Minibinder mutations against a bacterial PTS subunit IIA

The binder covered a mostly helical surface of PTS sugar transporter subunit IIA, where hydrophobic side chains lay among arginines, beside loops bearing acidic residues. The design was a 93-residue minibinder that faced this surface mainly with its second and third helices. All structures and binding effects described here were inferred by computation, and none was measured.

Target sequence: MKIMEILVRDAVILDVEAGTKSGVLEEMAGALAGAVASIDAERLLEVLVEREALQSTGIGEGVAIPHGKLPGLDGLVAGFARSRKGVDFDSIDGQPTELFFLLVVPEHAGGRQHLKALARISRFCRNADFRKKLSEAVGLDEVMAVIEVEDGKF

Starting binder sequence: GKSLADALDDLASAIEEFFGVDSPEKSEERLIEIQKEIFYLMAELAAALFGDDDDEELSEEDKKLADALAEAFDNPEFLKDLLKEIKKIKKSQ

Computed backbone of the complex, before any changes:
């Protein structure tokens, strides 16, 4: 599957206001809930916090991939957020996180489908040129175009 | 992309190093590097396992591997269980 098929354009955050780990999760959960009627913001925040408590999804190089399973969701949903100032997300390398890919998984779905999405996002984020282009992107259309181009490589 | 066999070998080696199979103490910086490597090696294994597959045509062995990989992404406490599945597959070859 392509990330562009599940990414919610209306929930993209070009510069998060939050300066804390819980704050950025709350802001992203709110944006998705505002754009996707089947998502409850408070419930989504709870599952994201529960997952982060096992081990941070901040994978280093300024990237985090918060994710969680949500009941009542029909299919995979993805969000994107960028922080201009960086957020302490307790990442593996101790660096601030600037790029966030949120993945929301239907609770009834088999583990294999969200594994494909997680793996695909991870491979995008390994590419330093991709991260740089996202950081430098001006406006929503350019953010979406950068992701779409990367999505077409796989 | 990396072949499935190469992806299995690389990931197994990284997990074994992380848990200190030979027990030499490692610096905090090296442990951080290995953790980052494991994350990306898991992503590469997933890519090799699924390829361009749109349905569930995986063998039973590959289904078990995929499930273990998904659990390790969701909870790093399952990295040892993932290693066990990798070793089963390598021995059956």
């Amino acid at each position: 599957m392509k990330i562009m098929e599940i990414l919610v354009r209306d929930a993209v955050i070009l510069d998060v206001e939050a300066g804390t780990k819980s704050g950025v999760l709350e802001e992203m959960a709110g944006a998705l809930a505002g754009a996707v009627a089947s998502i409850d913001a408070e419930r989504l925040l709870e599952v994201l916090v529960e997952r982060e408590a096992l081990q941070s999804t901040g994978i280093g190089e300024g990237v985090a991939i918060p994710h969680g399973k949500l009941p009542g969701l029909d299919g995979l949903v993805a969000g994107f957020a960028r922080s201009r100032k960086g957020v302490d997300f307790d990442s593996i390398d101790g660096q601030p996180t600037e790029l966030f890919f949120l993945l929301v998984v239907p609770e009834h779905a088999g583990g294999r489908q969200h594994l494909k999405a997680l793996a695909r996002i991870s491979r995008f984020c390994r590419n330093a040129d991709f991260r740089k282009k996202l950081s430098e992107a001006v406006g929503l259309d350019e953010v979406m175009a950068v992701i779409e181009v990367e999505d077409g490589k796989f | 992309g990396k072949s499935l066999a190469d992806a299995l070998d690389d990931l197994a080696s990284a997990i074994e190093e992380f848990f200190g199979v030979d027990s030499p103490e490692k610096s905090e910086e090296r442990l951080i590097e290995i953790q980052k490597e494991i994350f990306y090696l898991m992503a590469e294994l997933a890519a090799a396992l699924f390829g361009d597959d749109d349905d569930e045509e995986l063998s039973e062995e590959d289904k078990k591997l995929a499930d273990a990989l998904a659990e390790a992404f969701d909870n790093p406490e399952f990295l040892k269980d993932l290693l066990k599945e990798i070793k089963k597959i390598k021995k059956s070859q």

Each candidate carried one or more mutations in the binder and was compared with the parent, the best design at that point.

1. Y40W, in helix 2, left the ranking about the same. Binder Tyr40 had rested against target Ile59 and Arg126. Tryptophan kept both and reached Ser122, while binder Ala43 lost touch with target Ala119. The larger ring apparently fitted without adding anything overall, and the starting design remained the parent.

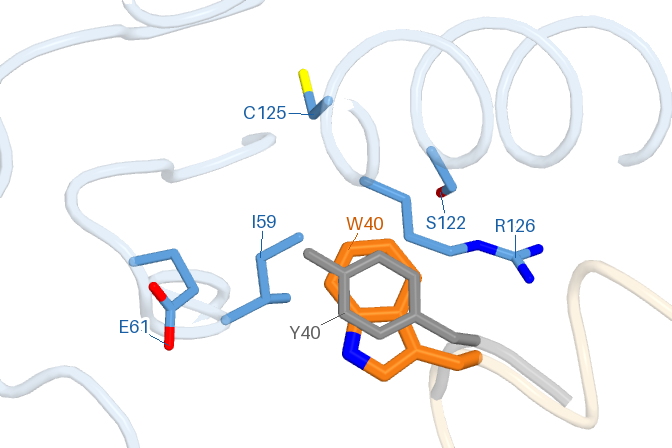
Y40W near target Ile59, Ser122 and Arg126, with the old side chain in gray, the new one in orange and target residues in blue. In every panel, a dashed line is a polar contact in that particular model; the discussion ignores those that don't recur across predictions.

2. A46V, also in helix 2, was predicted to improve binding. The alanine had touched target Leu115, and valine extended the contact to Ala119. Its extra methyl groups probably filled space over this nonpolar stretch of the target's helix. This candidate became the parent.

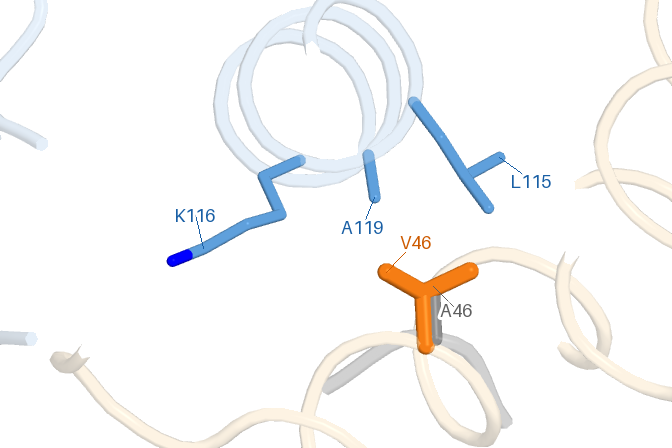
A46V beside target Leu115, Lys116 and Ala119.

3. With F39I, the candidate ranked higher and became the next parent. Binder Phe39 had spread across target Ile59, Ile65 and Ser122, whereas isoleucine met only Ile59. Elsewhere, binder Tyr40 left Ile59, Ala43 gained contact with target Arg123, and Asp74 settled against target Arg51. The smaller hydrophobic side chain may have let the helices seat better.

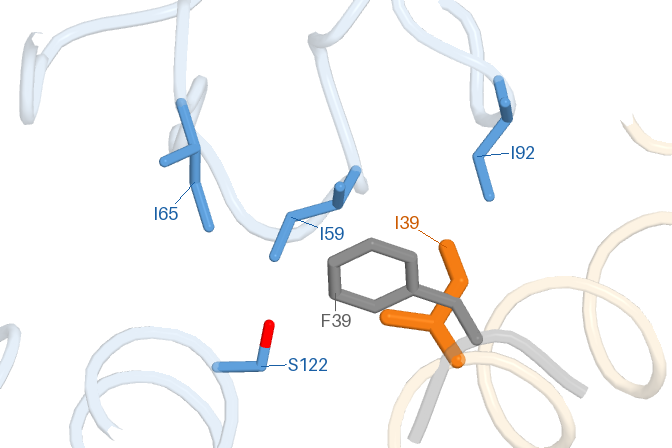
F39I with target Ile59, Ile65, Ile92 and Ser122.

4. A43E was expected to hurt badly. Binder Ala43 had sat against target Ala119 and Arg123. Glutamate added hydrogen bonds to Ser122 and the Arg123 backbone, plus a salt bridge to Arg126. However, binder Glu37 and Glu44 lost their bridges to Arg126 and Arg123, respectively, and Ala47 lost contact with Arg123. A long, charged side chain in this close approach probably disrupted more than it supplied, and the mutation was dropped.

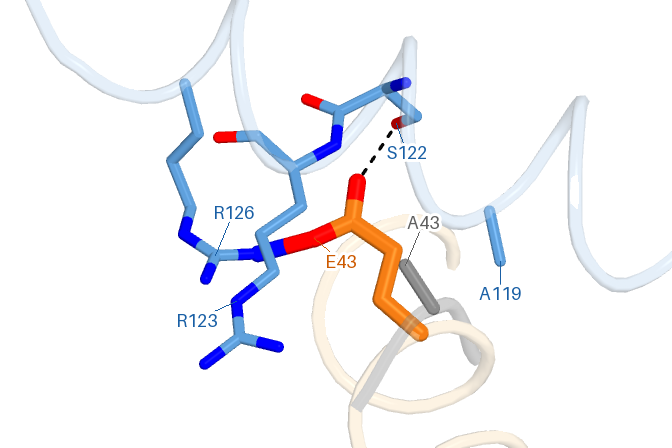
A43E among target Ala119, Ser122, Arg123 and Arg126.

5. F18L, S23G and F50M together made little predicted difference. Binder positions 18 and 23 had no lasting contact with the target before or after. At position 50, methionine kept the phenylalanine's contacts with target Arg112 and Lys116 but gave up Leu115. The ring seemed dispensable, though the parent stayed as it was.

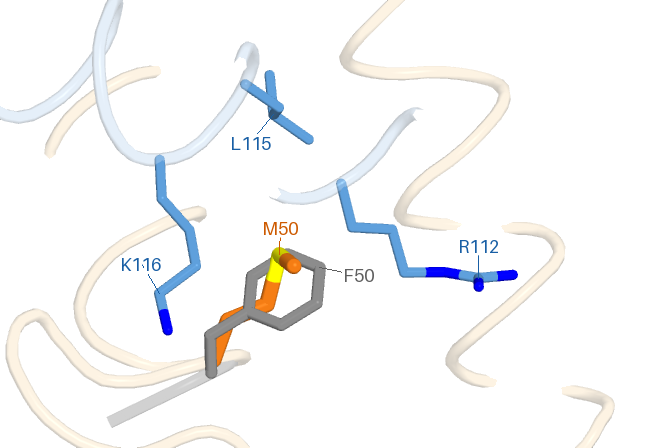
F50M next to target Arg112, Leu115 and Lys116.

6. The candidate with E44Q, L58F and A70F ranked lower and was set aside. Neutralizing binder Glu44 removed its salt bridge to target Arg123. Loop residue Leu58 had grazed target Arg112, and phenylalanine there found no stable partner. In helix 3, Phe70 lay against target His114, where alanine had only brushed Leu115. The lost charge pair was a plausible cause, but it was not tested alone.

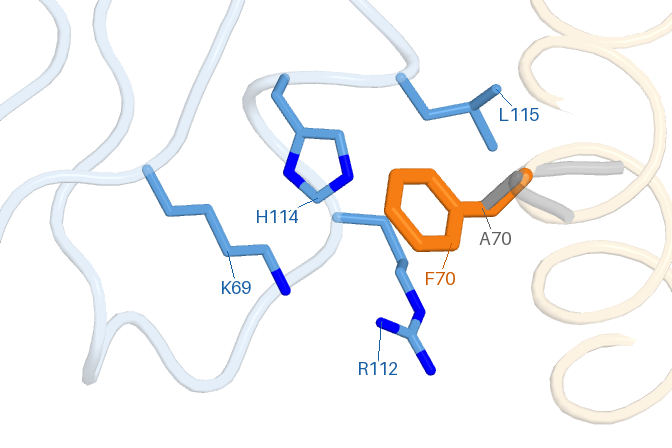
A70F near target Lys69, Arg112, His114 and Leu115.

7. Combining A43E, V46Y and D74L had a strongly negative predicted effect. The binder could no longer be placed reliably, so the new contacts were unknown. In the parent, Val46 had covered target Leu115 and Ala119, while Asp74 had formed a salt bridge with target Arg51 and a hydrogen bond with His67. Leucine could make neither side-chain bond, and tyrosine may have been too bulky. A43E had already been very damaging alone, so the other mutations could not be judged. None was kept.

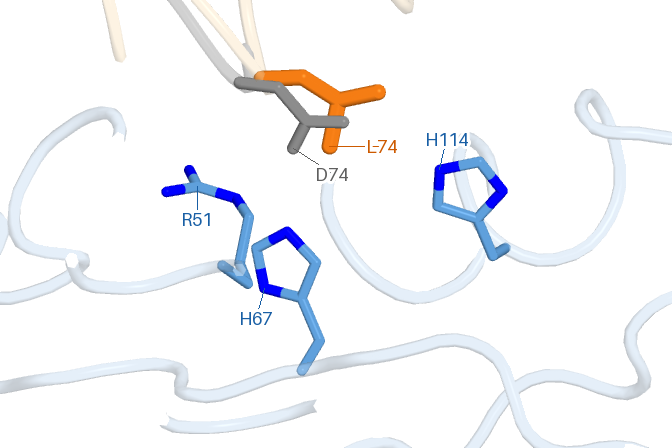
D74L near target Arg51, His67 and His114, with the variant laid onto the earlier design's pose.

8. L69K, in helix 3, was expected to give a much weaker binder and was discarded. Binder Leu69 had made a hydrophobic contact with target Leu115, and with lysine no dependable binding geometry emerged. Putting a charge against that leucine was probably costly, and it may also have disturbed the binder's own packing.

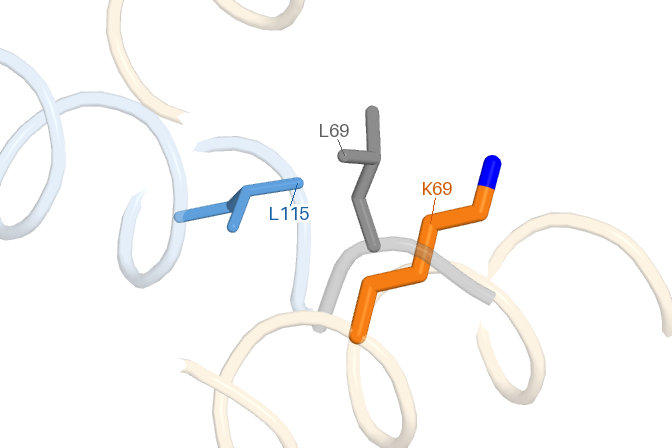
L69K beside target Leu115.

9. I32Y, Y40R and F73W were jointly predicted to impair binding. Binder Tyr32 added target Ile92 to the isoleucine's contact with Asp93, and Trp73 spread beyond target Leu115 to Leu118, Ala119 and Ser122. Arg40, however, lost the tyrosine's contact with Ser122 and brought a positive charge close to target Arg126. Binder Glu37 lost its bridge to that arginine, and Asp74 lost a backbone hydrogen bond to target Arg51. Repulsion may have outweighed the wider coverage, although no mutation was isolated. The parent was retained.

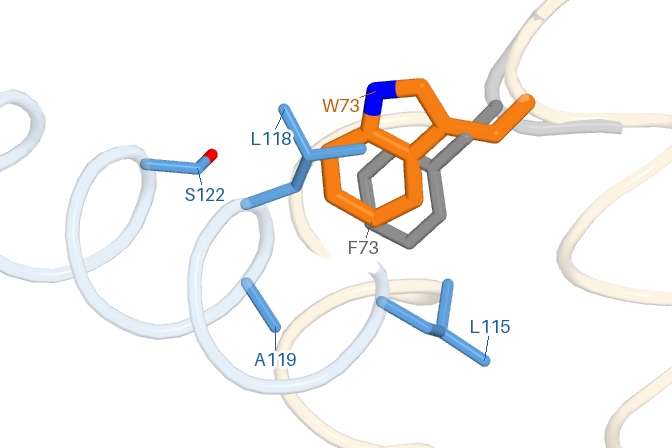
F73W with target Leu115, Leu118, Ala119 and Ser122.

10. For Y40F, F50M and A70D, the predicted effect was positive, and all three passed into the new parent. Binder Phe40 lay against target Arg123 and Arg126, where tyrosine had met Ser122 and Arg126. Met50 again kept target Arg112 and Lys116 while releasing Leu115. Asp70 replaced the alanine's faint contact with Leu115 by resting against target His114 and hydrogen bonding to it. That polar pairing was a plausible contributor, but the gain belonged to the combination.

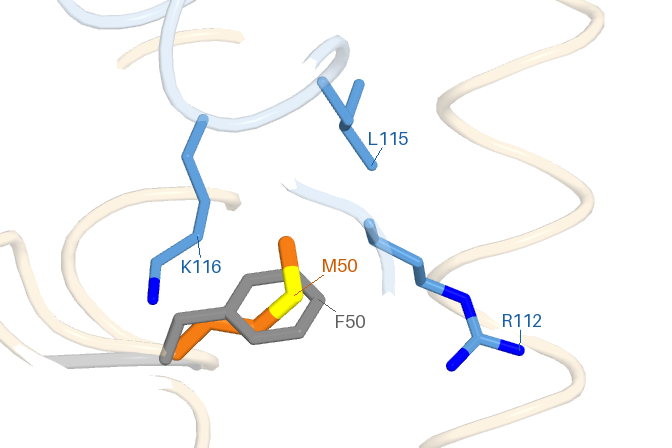
F50M alongside target Arg112, Leu115 and Lys116.

11. The K36E candidate ranked lower. Lys36, in binder helix 2, had formed salt bridges with Glu61 and Asp93 in the target's loops while lying against Ile92. Glutamate preserved the Ile92 contact but faced both acids with a like charge. Attraction had presumably turned to repulsion, and the lysine stayed.

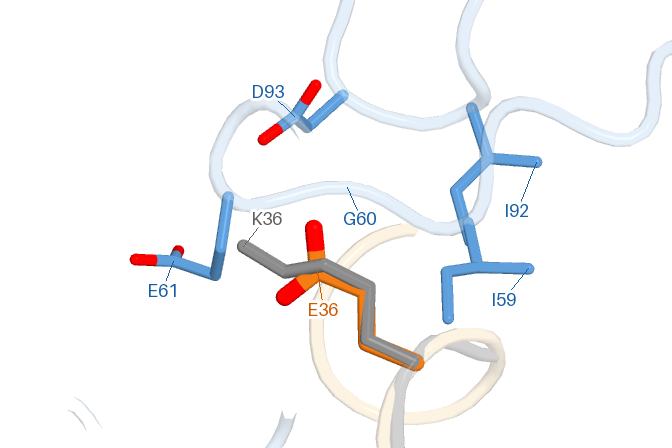
K36E facing target Glu61, Ile92 and Asp93.

12. D74Q was predicted to leave binding essentially unchanged and was not adopted. Binder Asp74 had a salt bridge to target Arg51 and a hydrogen bond to His67. Glutamine gave up the bridge but hydrogen bonded to both residues, and binder Asp70 picked up target Leu115. Hydrogen bonding therefore seemed able to stand in for the charge.

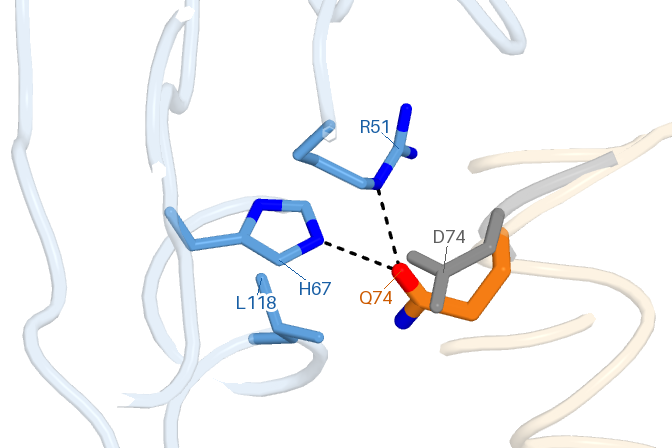
D74Q near target Arg51, His67 and Leu118.

13. A candidate bearing I32V, F40Y and D54H ranked level with the parent and did not replace it. Binder Val32 touched target Asp93 as isoleucine had. Tyr40 traded target Arg123 for Ser122 and kept Arg126, while binder Glu44 lay closer against Arg123. Loop position 54 stayed marginal, with histidine skimming target Gly111 as well as Lys116. The result suggested that either ring could serve at position 40.

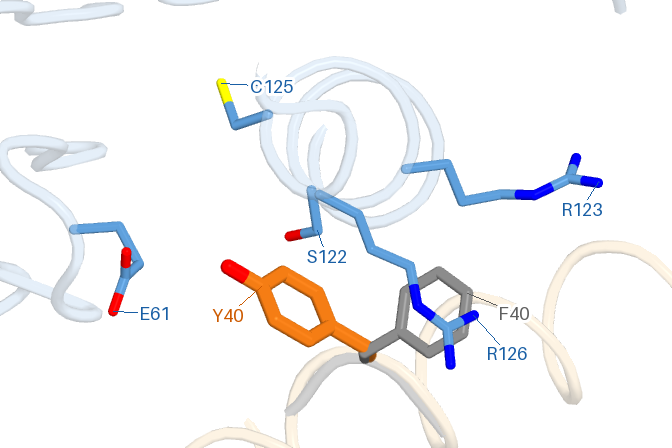
F40Y with target Ser122, Arg123 and Arg126.

14. A47L was expected neither to help nor to hurt. In helix 2, leucine extended the alanine's contact with target Arg123 to Ala119 and Phe154, and binder Asp70 gained target Leu115. Meanwhile, binder Phe40 and Ala43 lost Arg123, and Leu69 lost Leu115. The extra bulk appeared merely to redistribute the packing, so alanine was kept.

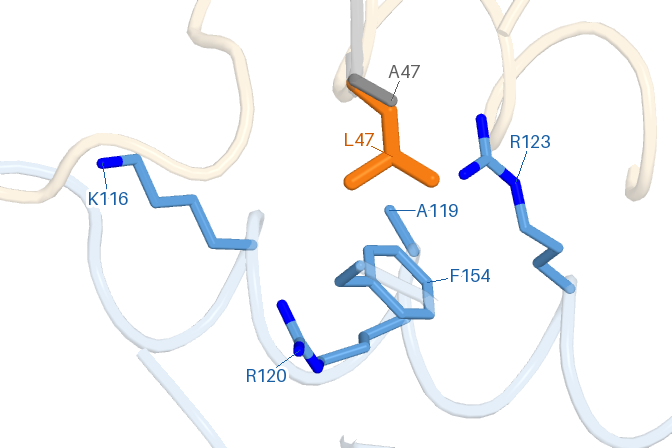
A47L among target Ala119, Arg123 and Phe154.

15. The ranking hardly moved with P76M, in helix 4. Methionine retained the proline's contact with target Gln55 and added a backbone hydrogen bond to it, but binder Gln35 lost target Ile92. These changes may have offset each other, and the mutation was not carried forward.

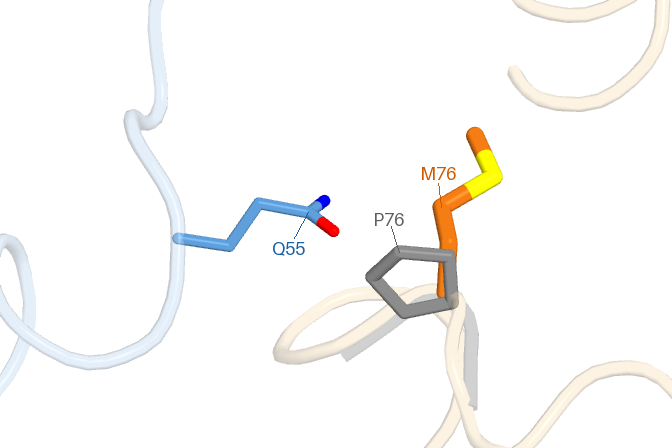
P76M beside target Gln55.

16. With F40Q, L69F and D74S, the candidate ranked far lower and was dropped. Binder Gln40 kept target Arg126 but lost the ring's contact with Arg123, while Phe69 still touched target Leu115. Ser74 offered only a backbone hydrogen bond to target Arg51, without the aspartate's salt bridge or its link to His67. Binder Lys36 also lost target Ile92, and Glu37 its bridge to Arg126. Several parts of the interface loosened together, so no single mutation could be blamed.

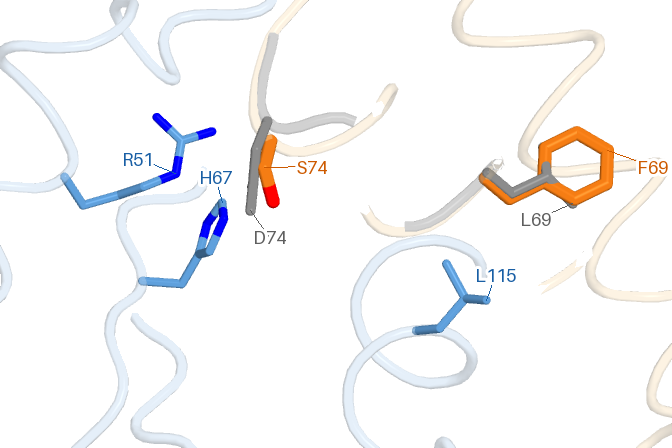
D74S and L69F with target Arg51, His67 and Leu115.

17. K36H was expected to yield a weaker binder. Histidine touched target Glu61 and Ile92 but lacked the lysine's salt bridges to Glu61 and Asp93, and binder Phe40 lost target Arg123. Since this largely neutral residue also fell short, as glutamate had, the site seemed to reward a positive charge. Lys36 was retained.

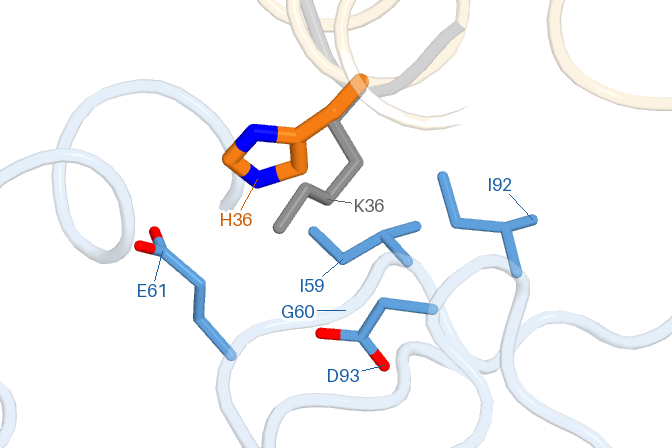
K36H opposite target Glu61, Ile92 and Asp93.

18. K64A, in helix 3, had no clear predicted effect. Neither lysine nor alanine made lasting contact with the target. Binder Glu33 came near the like-charged target Glu61, with no evident net cost. The parent was left unchanged.

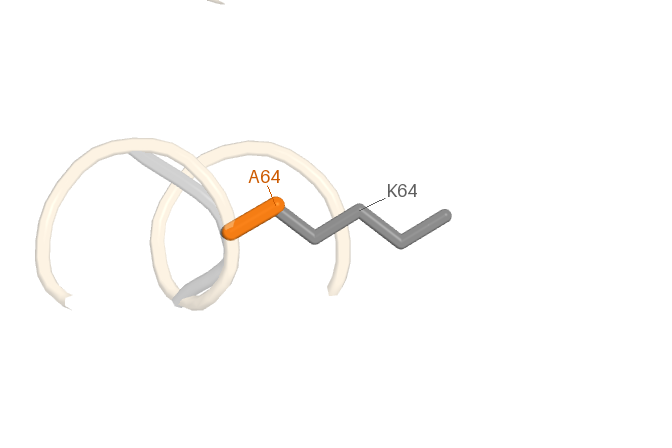
K64A, with no target residue close enough to be drawn.

The best design overall was candidate 10, which carried F39I, Y40F, A46V, F50M and A70D. It ranked far higher than the starting design, and its interface was predicted with confidence.

Final binder sequence: GKSLADALDDLASAIEEFFGVDSPEKSEERLIEIQKEIIFLMAELVAALMGDDDDEELSEEDKKLADALDEAFDNPEFLKDLLKEIKKIKKSQ

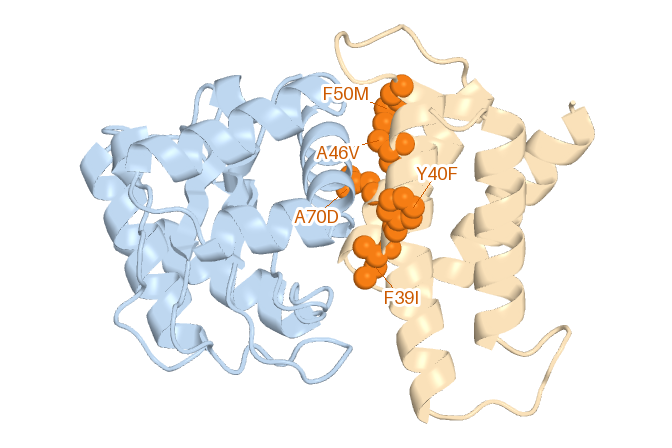
The whole final complex, with the target in pale blue, the binder in pale orange and side chains that differ from the start as orange spheres.

The predictions favored a hydrophobic center over target Leu115 and Ala119, supplied by binder Val46, Leu69 and Phe73, with a small alanine at position 43. Isoleucine suited position 39 against target Ile59 better than phenylalanine did. Position 40 accepted several aromatic rings beside target Arg126, and methionine served at position 50 against Arg112 and Lys116.

Around that center, the predictions favored complementary charges and hydrogen bonds. The clearest case was binder Lys36 facing target Glu61 and Asp93. In the final model, binder Glu37, Glu44 and Asp67 paired with target Arg126, Arg123 and Arg112, respectively, and Asp70 bonded to His114, though none of these was tested alone. Position 74 accepted aspartate or glutamine, both able to reach target Arg51 and His67.

The clearest things to avoid were glutamate at binder position 43, lysine at 69 and loss of the positive charge at 36. Arginine or glutamine at 40, glutamine at 44, and leucine or serine at 74 were suspect, but appeared only in combinations. Larger side chains at 47 and 76 brought new contacts with no predicted benefit.